User: What is the target, and where does the binder sit on it?

Target: MNQEADSLLQLGSILTNIFSLYDRWAKEQGINPTTFSILYSLYPEETCTQSDICTLWGIAKQTISTQSNDLMDRGLLHIEQDNDNRRRKLLRLTDAGRDYARPFVEPLHRAEEKAFATLGPELGQQLLRGAAQFQSAFAAELAGSEAKED

Starting binder: MSIREKEREIYLKLMILGFKVRAYYKMKAAAGDEGYDDDDESADAAAIRLHDAASSFFELQFKGELSSEIADEIIEILDEVDEVLNRLLQ

A model of the two together, with the target as the first chain:
Amino acid sequence: MNQEADSLLQLGSILTNIFSLYDRWAKEQGINPTTFSILYSLYPEETCTQSDICTLWGIAKQTISTQSNDLMDRGLLHIEQDNDNRRRKLLRLTDAGRDYARPFVEPLHRAEEKAFATLGPELGQQLLRGAAQFQSAFAAELAGSEAKED
Amino acid sequence: MSIREKEREIYLKLMILGFKVRAYYKMKAAAGDEGYDDDDESADAAAIRLHDAASSFFELQFKGELSSEIADEIIEILDEVDEVLNRLLQ
């Protein structure tokens, strides 16, 4: 196994363990992890599309749609079709939804901020640059490894 | 392969497959996201299988109940998911 493959195994271990912390947090709070992902995505933002959440979390479109409709039926979420792009659904927390999300999201954000701060500015910036570059390069390789579009 | 080596392989597969799922949805969004087709159905099924496999892996690992045999079963599921996602990303 070459050095790059060894590094990818380490990266995989680290990243999946980091993501598992979010899933474990949701379960400990008694909230469906998909519902948590929607709330987490919308809490710091004004709006998101369903595609944004699918892209961010790797969650099925149908699963996001089902949980989004449940939240809407409970008065916690607004869903609207984008008039300029009929294939997009814009999601937004209601005031009640934001209050509902707060105890799940704010403690986690504080923990994230404290953990990131321990890196210091130089290492933190290097981490962000490295992750962004890897993400872009890997996405490009996956798209480019297929036949060119006609 | 030792259980430690299988665990590391599972972590890597989970990471790679997560990127592939996200790449699919990003590709569909960029292409205009017109409706819900057979490819979307396949991607959704793959994403659900991936999530279920990851959830099982982390739960069993946390409980100290991940055996070599169960790890092999998880790897097999992840390989099946990979096959689907590679086809979708062609």
């Amino acid at each position: 196994m070459n050095q790059e493959a060894d590094s990818l195994l380490q990266l995989g271990s680290i990243l999946t363990n980091i993501f598992s912390l979010y899933d474990r947090w949701a379960k400990e709070q008694g909230i469906n992890p998909t519902t948590f992902s929607i709330l987490y995505s919308l809490y710091p933002e004004e709006t998101c599309t369903q595609s944004d959440i699918c892209t961010l979390w790797g969650i099925a479109k149908q699963t996001i749609s089902t949980q989004s409709n449940d939240l809407m039926d409970r008065g916690l979420l607004h869903i609207e079709q984008d008039n300029d792009n009929r294939r997009r659904k814009l999601l937004r927390l209601t005031d009640a939804g934001r209050d509902y999300a707060r105890p799940f999201v704010e403690p986690l954000h504080r923990a994230e901020e404290k953990a990131f701060a321990t890196l210091g500015p130089e290492l933190g910036q290097q981490l962000l640059r490295g992750a962004a570059q890897f993400q872009s390069a890997f996405a490009a390789e996956l798209a480019g490894s297929e036949a060119k579009e006609d | 392969m030792s259980i430690r080596e299988k665990e590391r392989e599972i972590y890597l597969k989970l990471m790679i497959l997560g990127f592939k799922v996200r790449a699919y949805y990003k590709m569909k969004a960029a292409a205009g996201d017109e409706g819900y087709d057979d490819d979307d159905e396949s991607a959704d099924a793959a994403a659900i299988r991936l999530h279920d496999a990851a959830s099982s892996f982390f739960e069993l690992q946390f409980k100290g109940e991940l055996s070599s045999e169960i790890a092999d079963e998880i790897i097999e599921i992840l390989d099946e998911v990979d096959e689907v996602l590679n086809r979708l990303l062609q």

Reply: The target is a MarR family transcriptional regulator from Pseudomonadota. The 90-residue minibinder covers the target helix running through Leu9 and Ser20, a stretch from Ser51 to Gln62, and a loop bearing Arg87. All structures and binding effects here come from prediction, not measurement.

User: Determine whether binding rises after the binder mutation K26N.

Reply: No, predicted binding falls. Binder Lys26, in helix 1, only grazes target Thr55, and the mutant cannot be placed reliably. So light a contact does not explain the loss.

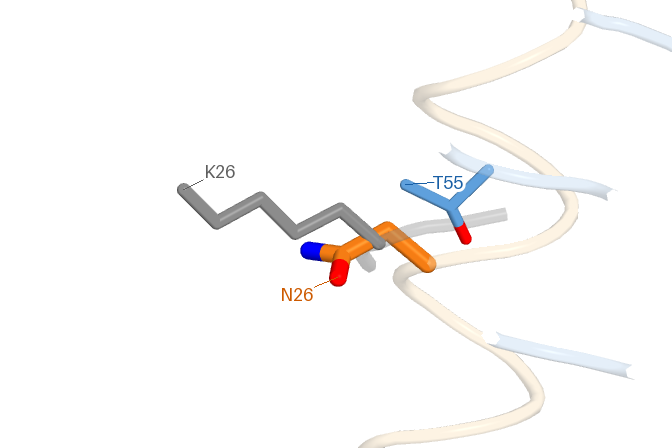
K26N near target Thr55, with the old side chain gray, the new one orange and target residues blue. Here and below, any dashes link polar atoms that lie close in one sampled model; the discussion ignores those that don't recur across predictions.

User: Does E34R/Q90L outperform the baseline?

Reply: No, it is predicted to underperform badly. Binder loop residue Glu34 forms a salt bridge with target Arg87, while Gln90 has no stable partner. The mutant's pose is uncertain. Arginine plausibly turns attraction into repulsion, though neither mutation is isolated.

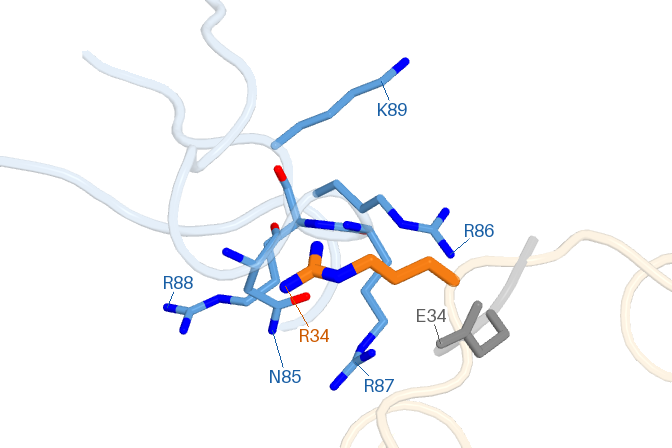
E34R overlaid on the baseline pose, near target Arg87 and Arg88.

User: Briefly: L14I/I16A/F19L/S67D and binding?

Reply: It impairs predicted binding. Of these binder residues, only Leu14 has a steady contact, against target Thr16. Branching nearer the backbone might disturb that fit, but with four mutations and no dependable pose, the cause stays open.

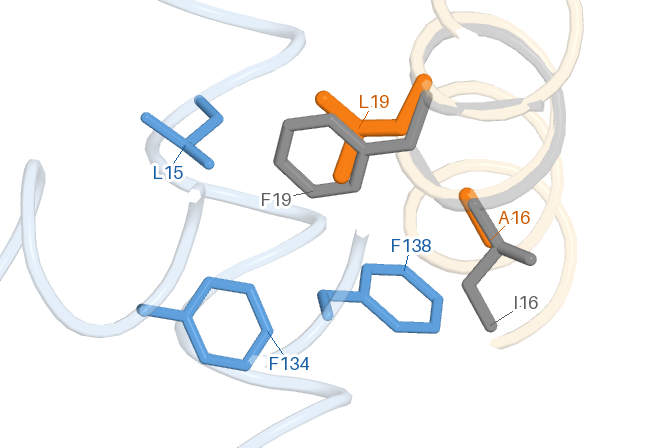
F19L and I16A overlaid on the baseline pose, near target Leu15, Phe134 and Phe138.

User: Is G32D/D44E predicted to bind more strongly?

Reply: No, it is predicted to bind far more weakly. The backbone of binder Gly32 hydrogen-bonds to target Arg87, and Asp44, in helix 2, bonds to the target backbone at Lys61 and Gln62. No clear pose emerges for the mutant. The loop may need glycine's flexibility, or glutamate may be too long for those bonds.

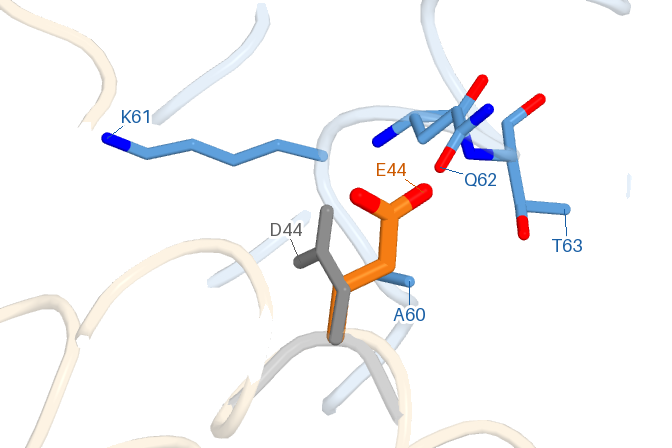
D44E overlaid on the baseline pose, near target Ala60, Lys61 and Gln62.

User: Could R8Q weaken the interaction?

Reply: Unlikely; it is expected to strengthen it, and R8Q joins the baseline. Both side chains at this helix 1 position merely brush target Leu9, so the contacts leave the gain unexplained.

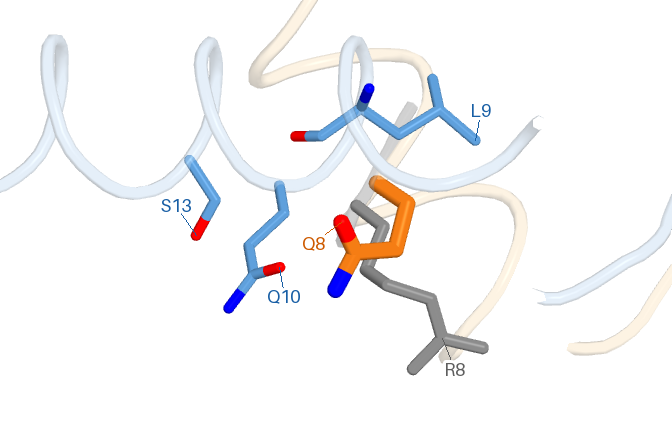
R8Q near target Leu9, Gln10 and Ser13.

User: Determine whether binding rises after F58H.

Reply: No, predicted binding stays about flat, so the baseline stands. Binder Phe58, in helix 2, rests against target Thr16, Asn17 and Ser20. Histidine loses the Asn17 contact, while binder Arg22 gains a hydrogen bond to the backbone of target Trp57. This polar patch seems to accept either ring.

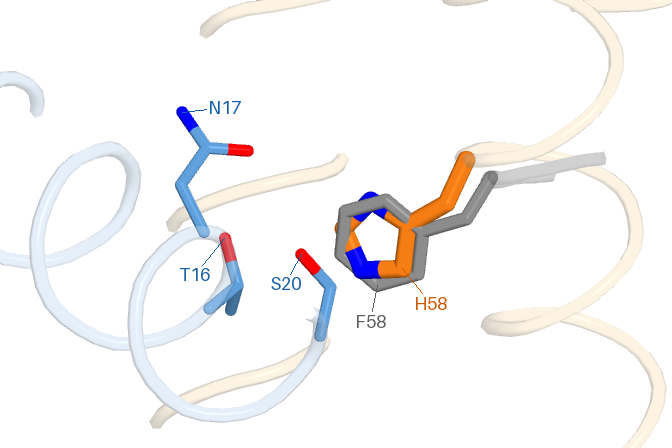
F58H near target Thr16, Asn17 and Ser20.

User: Does L14I/R22M outperform the baseline?

Reply: No, its computed binding is much worse. Binder position 14 loses its hold on target Thr16. Met22 lies against target Thr55, Trp57 and Gly58, but cannot donate arginine's hydrogen bond to the Leu56 backbone. Either loss could matter.

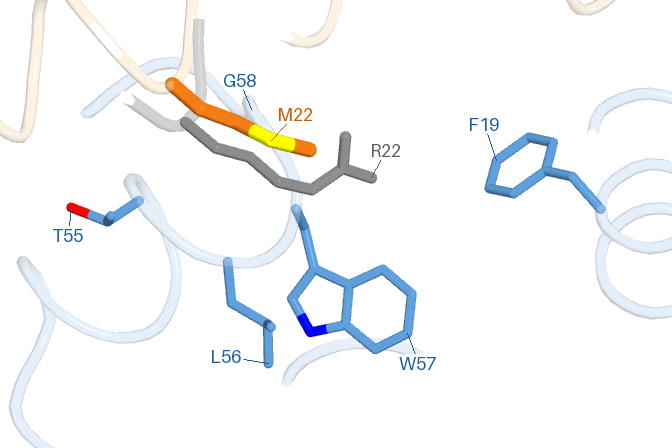
R22M near target Thr55, Leu56, Trp57 and Gly58.

User: Briefly: F58N and binding?

Reply: Essentially no predicted effect, and the baseline is unchanged. The smaller asparagine hardly reaches target Thr16 and Ser20. Meanwhile, binder Tyr11 picks up target Thr16, and binder Arg22 bonds to the target's Trp57 backbone. A ring at position 58 appears dispensable, perhaps because other contacts compensate.

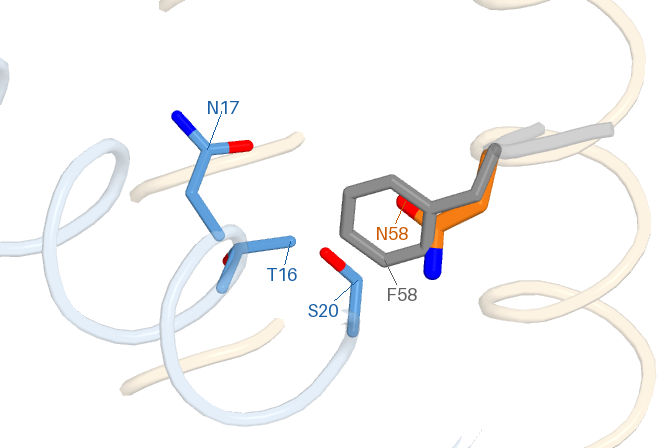
F58N near target Thr16, Asn17 and Ser20.

User: Is Y25R/D44E predicted to bind more strongly?

Reply: No, its modelled binding is far weaker, with no trustworthy pose. Binder Tyr25, in helix 1, lies against target Cys54 and Lys61. Arginine could repel that lysine, and lengthening binder Asp44 could strain its bonds to the target backbone.

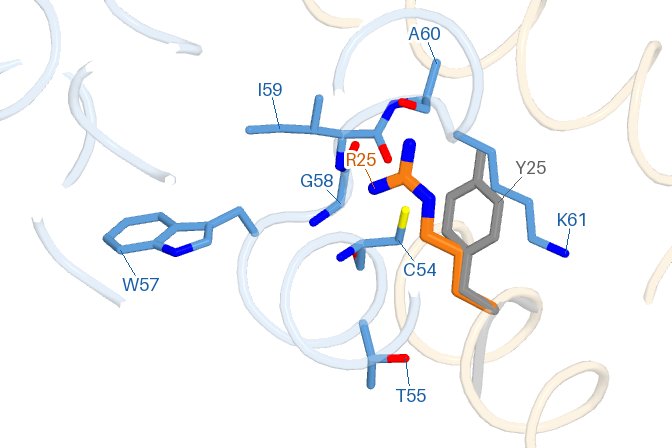
Y25R overlaid on the baseline pose, near target Cys54 and Lys61.

User: Could I16W/R22F/M27N/Y36W weaken the interaction?

Reply: Yes, a large loss is predicted. Binder Arg22 bonds to the backbone of target Leu56, and binder Tyr36 meets target Lys61 and Gln62; Ile16 and Met27 make little or no contact. Phenylalanine cannot supply arginine's bond, but the mutant's placement is unresolved and no mutation can be singled out.

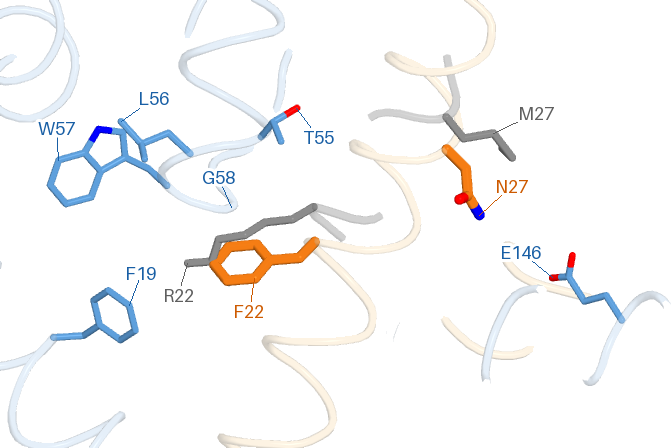
R22F and M27N, with target Thr55, Leu56, Trp57 and Glu146.

User: Determine whether binding rises after Y11A/D44T.

Reply: No, predicted binding falls sharply, leaving no reliable pose. Alanine removes the binder ring that covers target Ser13 and Asn17. Threonine lacks the carboxylate that binder Asp44 offers to the target backbone. Both changes may contribute.

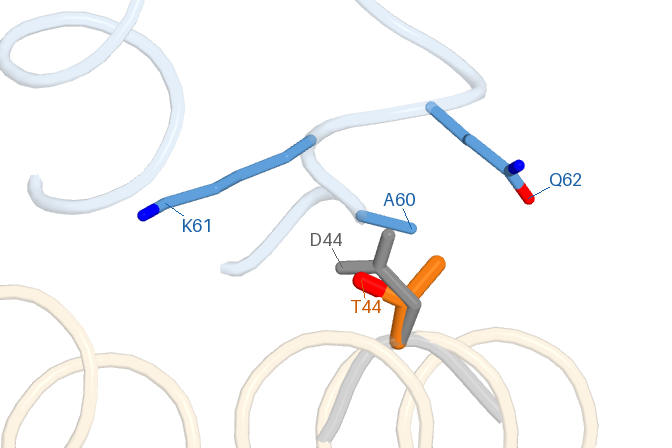
D44T overlaid on the baseline pose, near target Ala60, Lys61 and Gln62.

User: Does Y25L outperform the baseline?

Reply: No, it is predicted to underperform by a wide margin, and here binder Tyr25 changes alone. The mutant cannot be positioned with confidence. Leucine is hydrophobic but probably cannot replace the broad, flat ring against target Cys54 and Lys61.

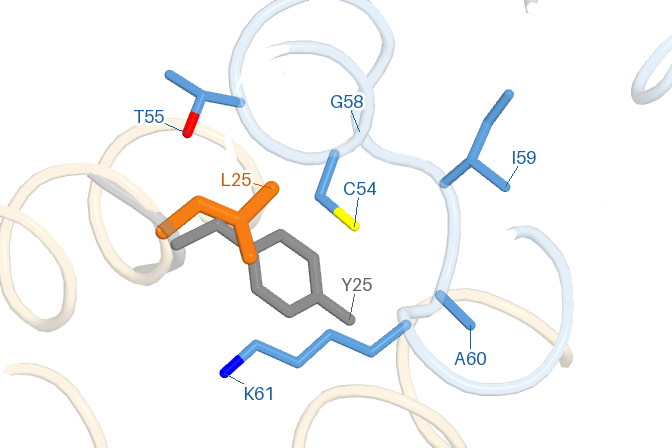
Y25L overlaid on the baseline pose, near target Cys54 and Lys61.

User: Briefly: M27R/A29G/E34D/F58H and binding?

Reply: It improves predicted binding, and all four mutations enter the baseline. Binder Glu34 bonds to target Ser51 and leans on Arg87 and Arg88. The shorter Asp34 keeps Arg88, pairs backbone to backbone with Arg87, and bonds to the backbone of target Lys89.

Binder position 27 still lacks a steady partner, position 29 still skims target Ser51, and His58 retains only target Thr16. Binder Arg22 adds bonds to the target backbone at Thr55 and Trp57, and the binder's Lys26 backbone bonds to Thr55, while binder Tyr11 loses target Asn17. A shorter acid may fit the basic loop better, but the credit cannot be assigned.

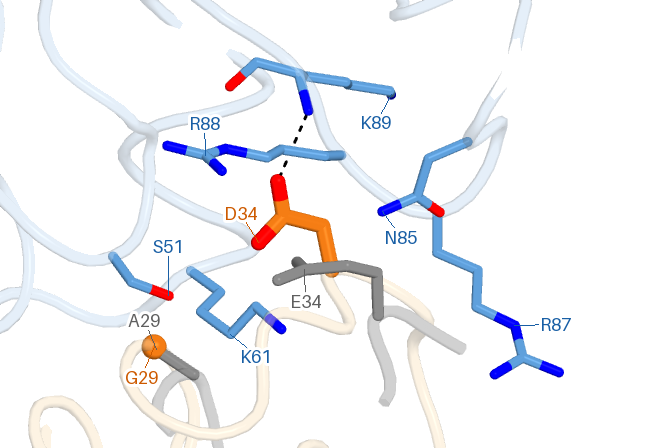
E34D and A29G near target Ser51, Arg87, Arg88 and Lys89.

User: Is Y25T predicted to bind more strongly?

Reply: No, it is predicted to bind much more weakly, with no settled pose. Binder Tyr25 now spans target Cys54, Ala60 and Lys61, a surface that small, branched threonine probably cannot cover.

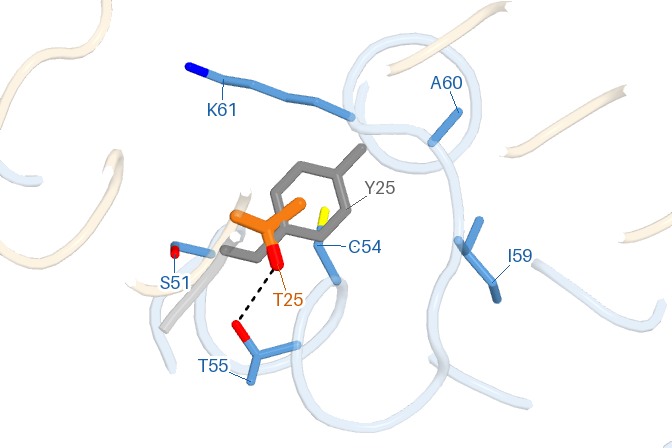
Y25T near target Cys54, Ala60 and Lys61.

User: Could L17V/K28R weaken the interaction?

Reply: Unlikely; computed binding strengthens, and both mutations join the baseline. In binder helix 1, neither Leu17 nor Val17 steadily contacts the target. Lys28 lightly touches target Ser51 and Lys61, whereas Arg28 puts its positive charge close to that lysine. This would ordinarily be unfavorable, so these contacts do not account for the gain.

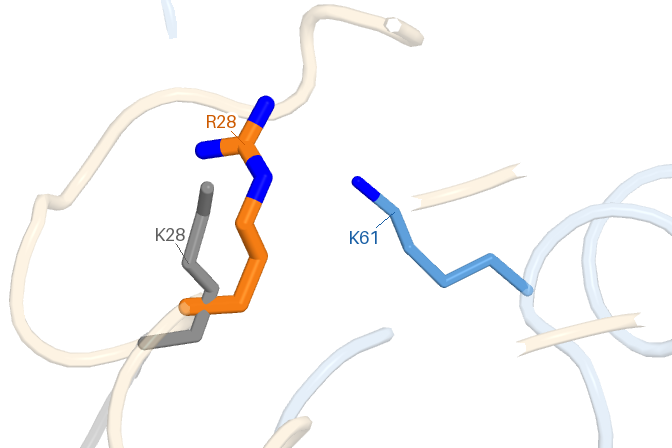
K28R near target Lys61.

User: Determine whether binding rises after M15N/Y25R/D34W/L89Y.

Reply: No, predicted binding drops steeply, and the pose is undetermined. Binder Met15 nestles against target Leu11, Gly12 and Leu15, a nonpolar patch likely ill-suited to asparagine. The binder also gives up the Tyr25 ring and the Asp34 carboxylate, while its Leu89 only grazes target Glu146. These effects cannot be separated.

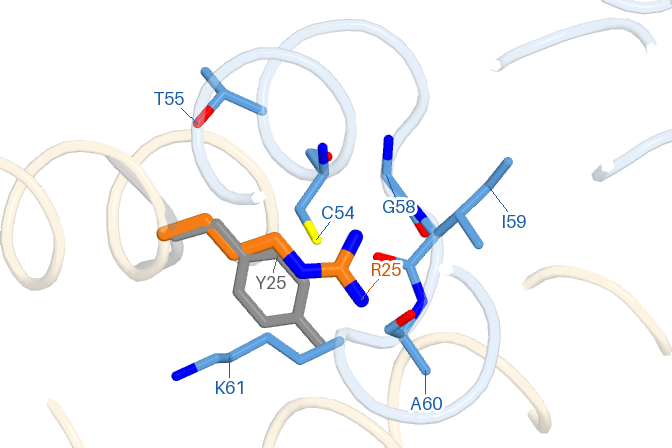
Y25R overlaid on the baseline pose, near target Cys54, Ala60 and Lys61.

User: Does Y11T/D33Q/Y36N/A47L outperform the baseline?

Reply: No, its predicted binding is far poorer. The binder loses the Tyr11 ring on target Gly12, Ser13 and Thr16, the Asp33 salt bridge to target Arg87, and the Tyr36 ring on target Gln62. Leucine might also crowd target Gly58 and Ala60, which binder Ala47 just reaches. Without a credible pose, each is only a possible cause.

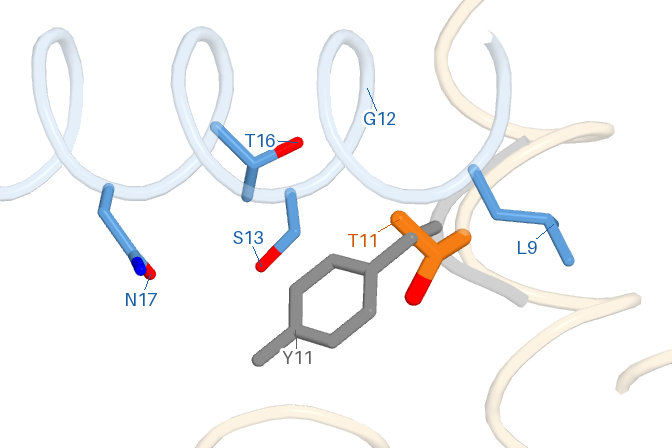
Y11T near target Gly12, Ser13 and Thr16.

User: Which design is best overall?

Reply: The one carrying R8Q/L17V/M27R/K28R/A29G/E34D/F58H. It is predicted to bind far better than the start, with a confidently modelled interface.

Final binder: MSIREKEQEIYLKLMIVGFKVRAYYKRRGAAGDDGYDDDDESADAAAIRLHDAASSFHELQFKGELSSEIADEIIEILDEVDEVLNRLLQ

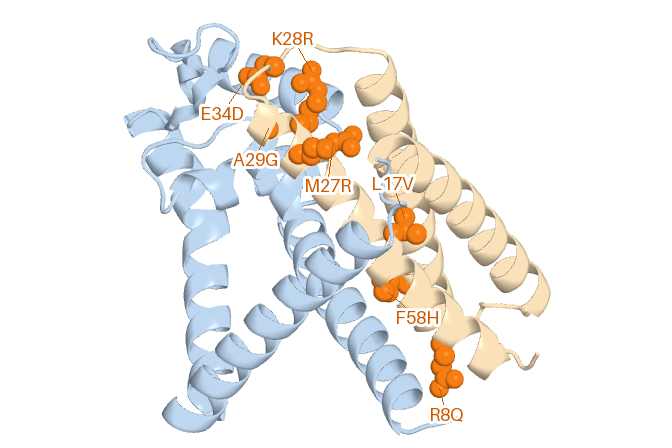
The final complex, with the target pale blue, the binder pale orange and side chains that differ from the start as orange spheres.

User: What does this target want from a binder?

Reply: The predictions most clearly favor tyrosine at binder position 25, against target Cys54, Ala60 and Lys61. They also favor large hydrophobic or aromatic side chains along the target helix around Gly12 and Thr16, supplied by binder Tyr11, Leu14 and Met15. The target backbone appears to suit a hydrogen-bond donor, binder Arg22, at Thr55 to Trp57, and a short acceptor, binder Asp44, at Lys61 and Gln62. Binder Asp33 and Asp34 complement the target's basic loop from Arg87 to Lys89, and binder Asp40 pairs with target Lys61. Apart from Tyr25, these preferences rest on contacts and combined mutations.

Binder position 58 is forgiving, accepting phenylalanine, histidine or asparagine. The predictions argue against leucine or threonine at position 25 and asparagine at 26, and, less directly, against positive charge at 34, nonpolar replacements for Arg22, and glutamate or threonine at 44.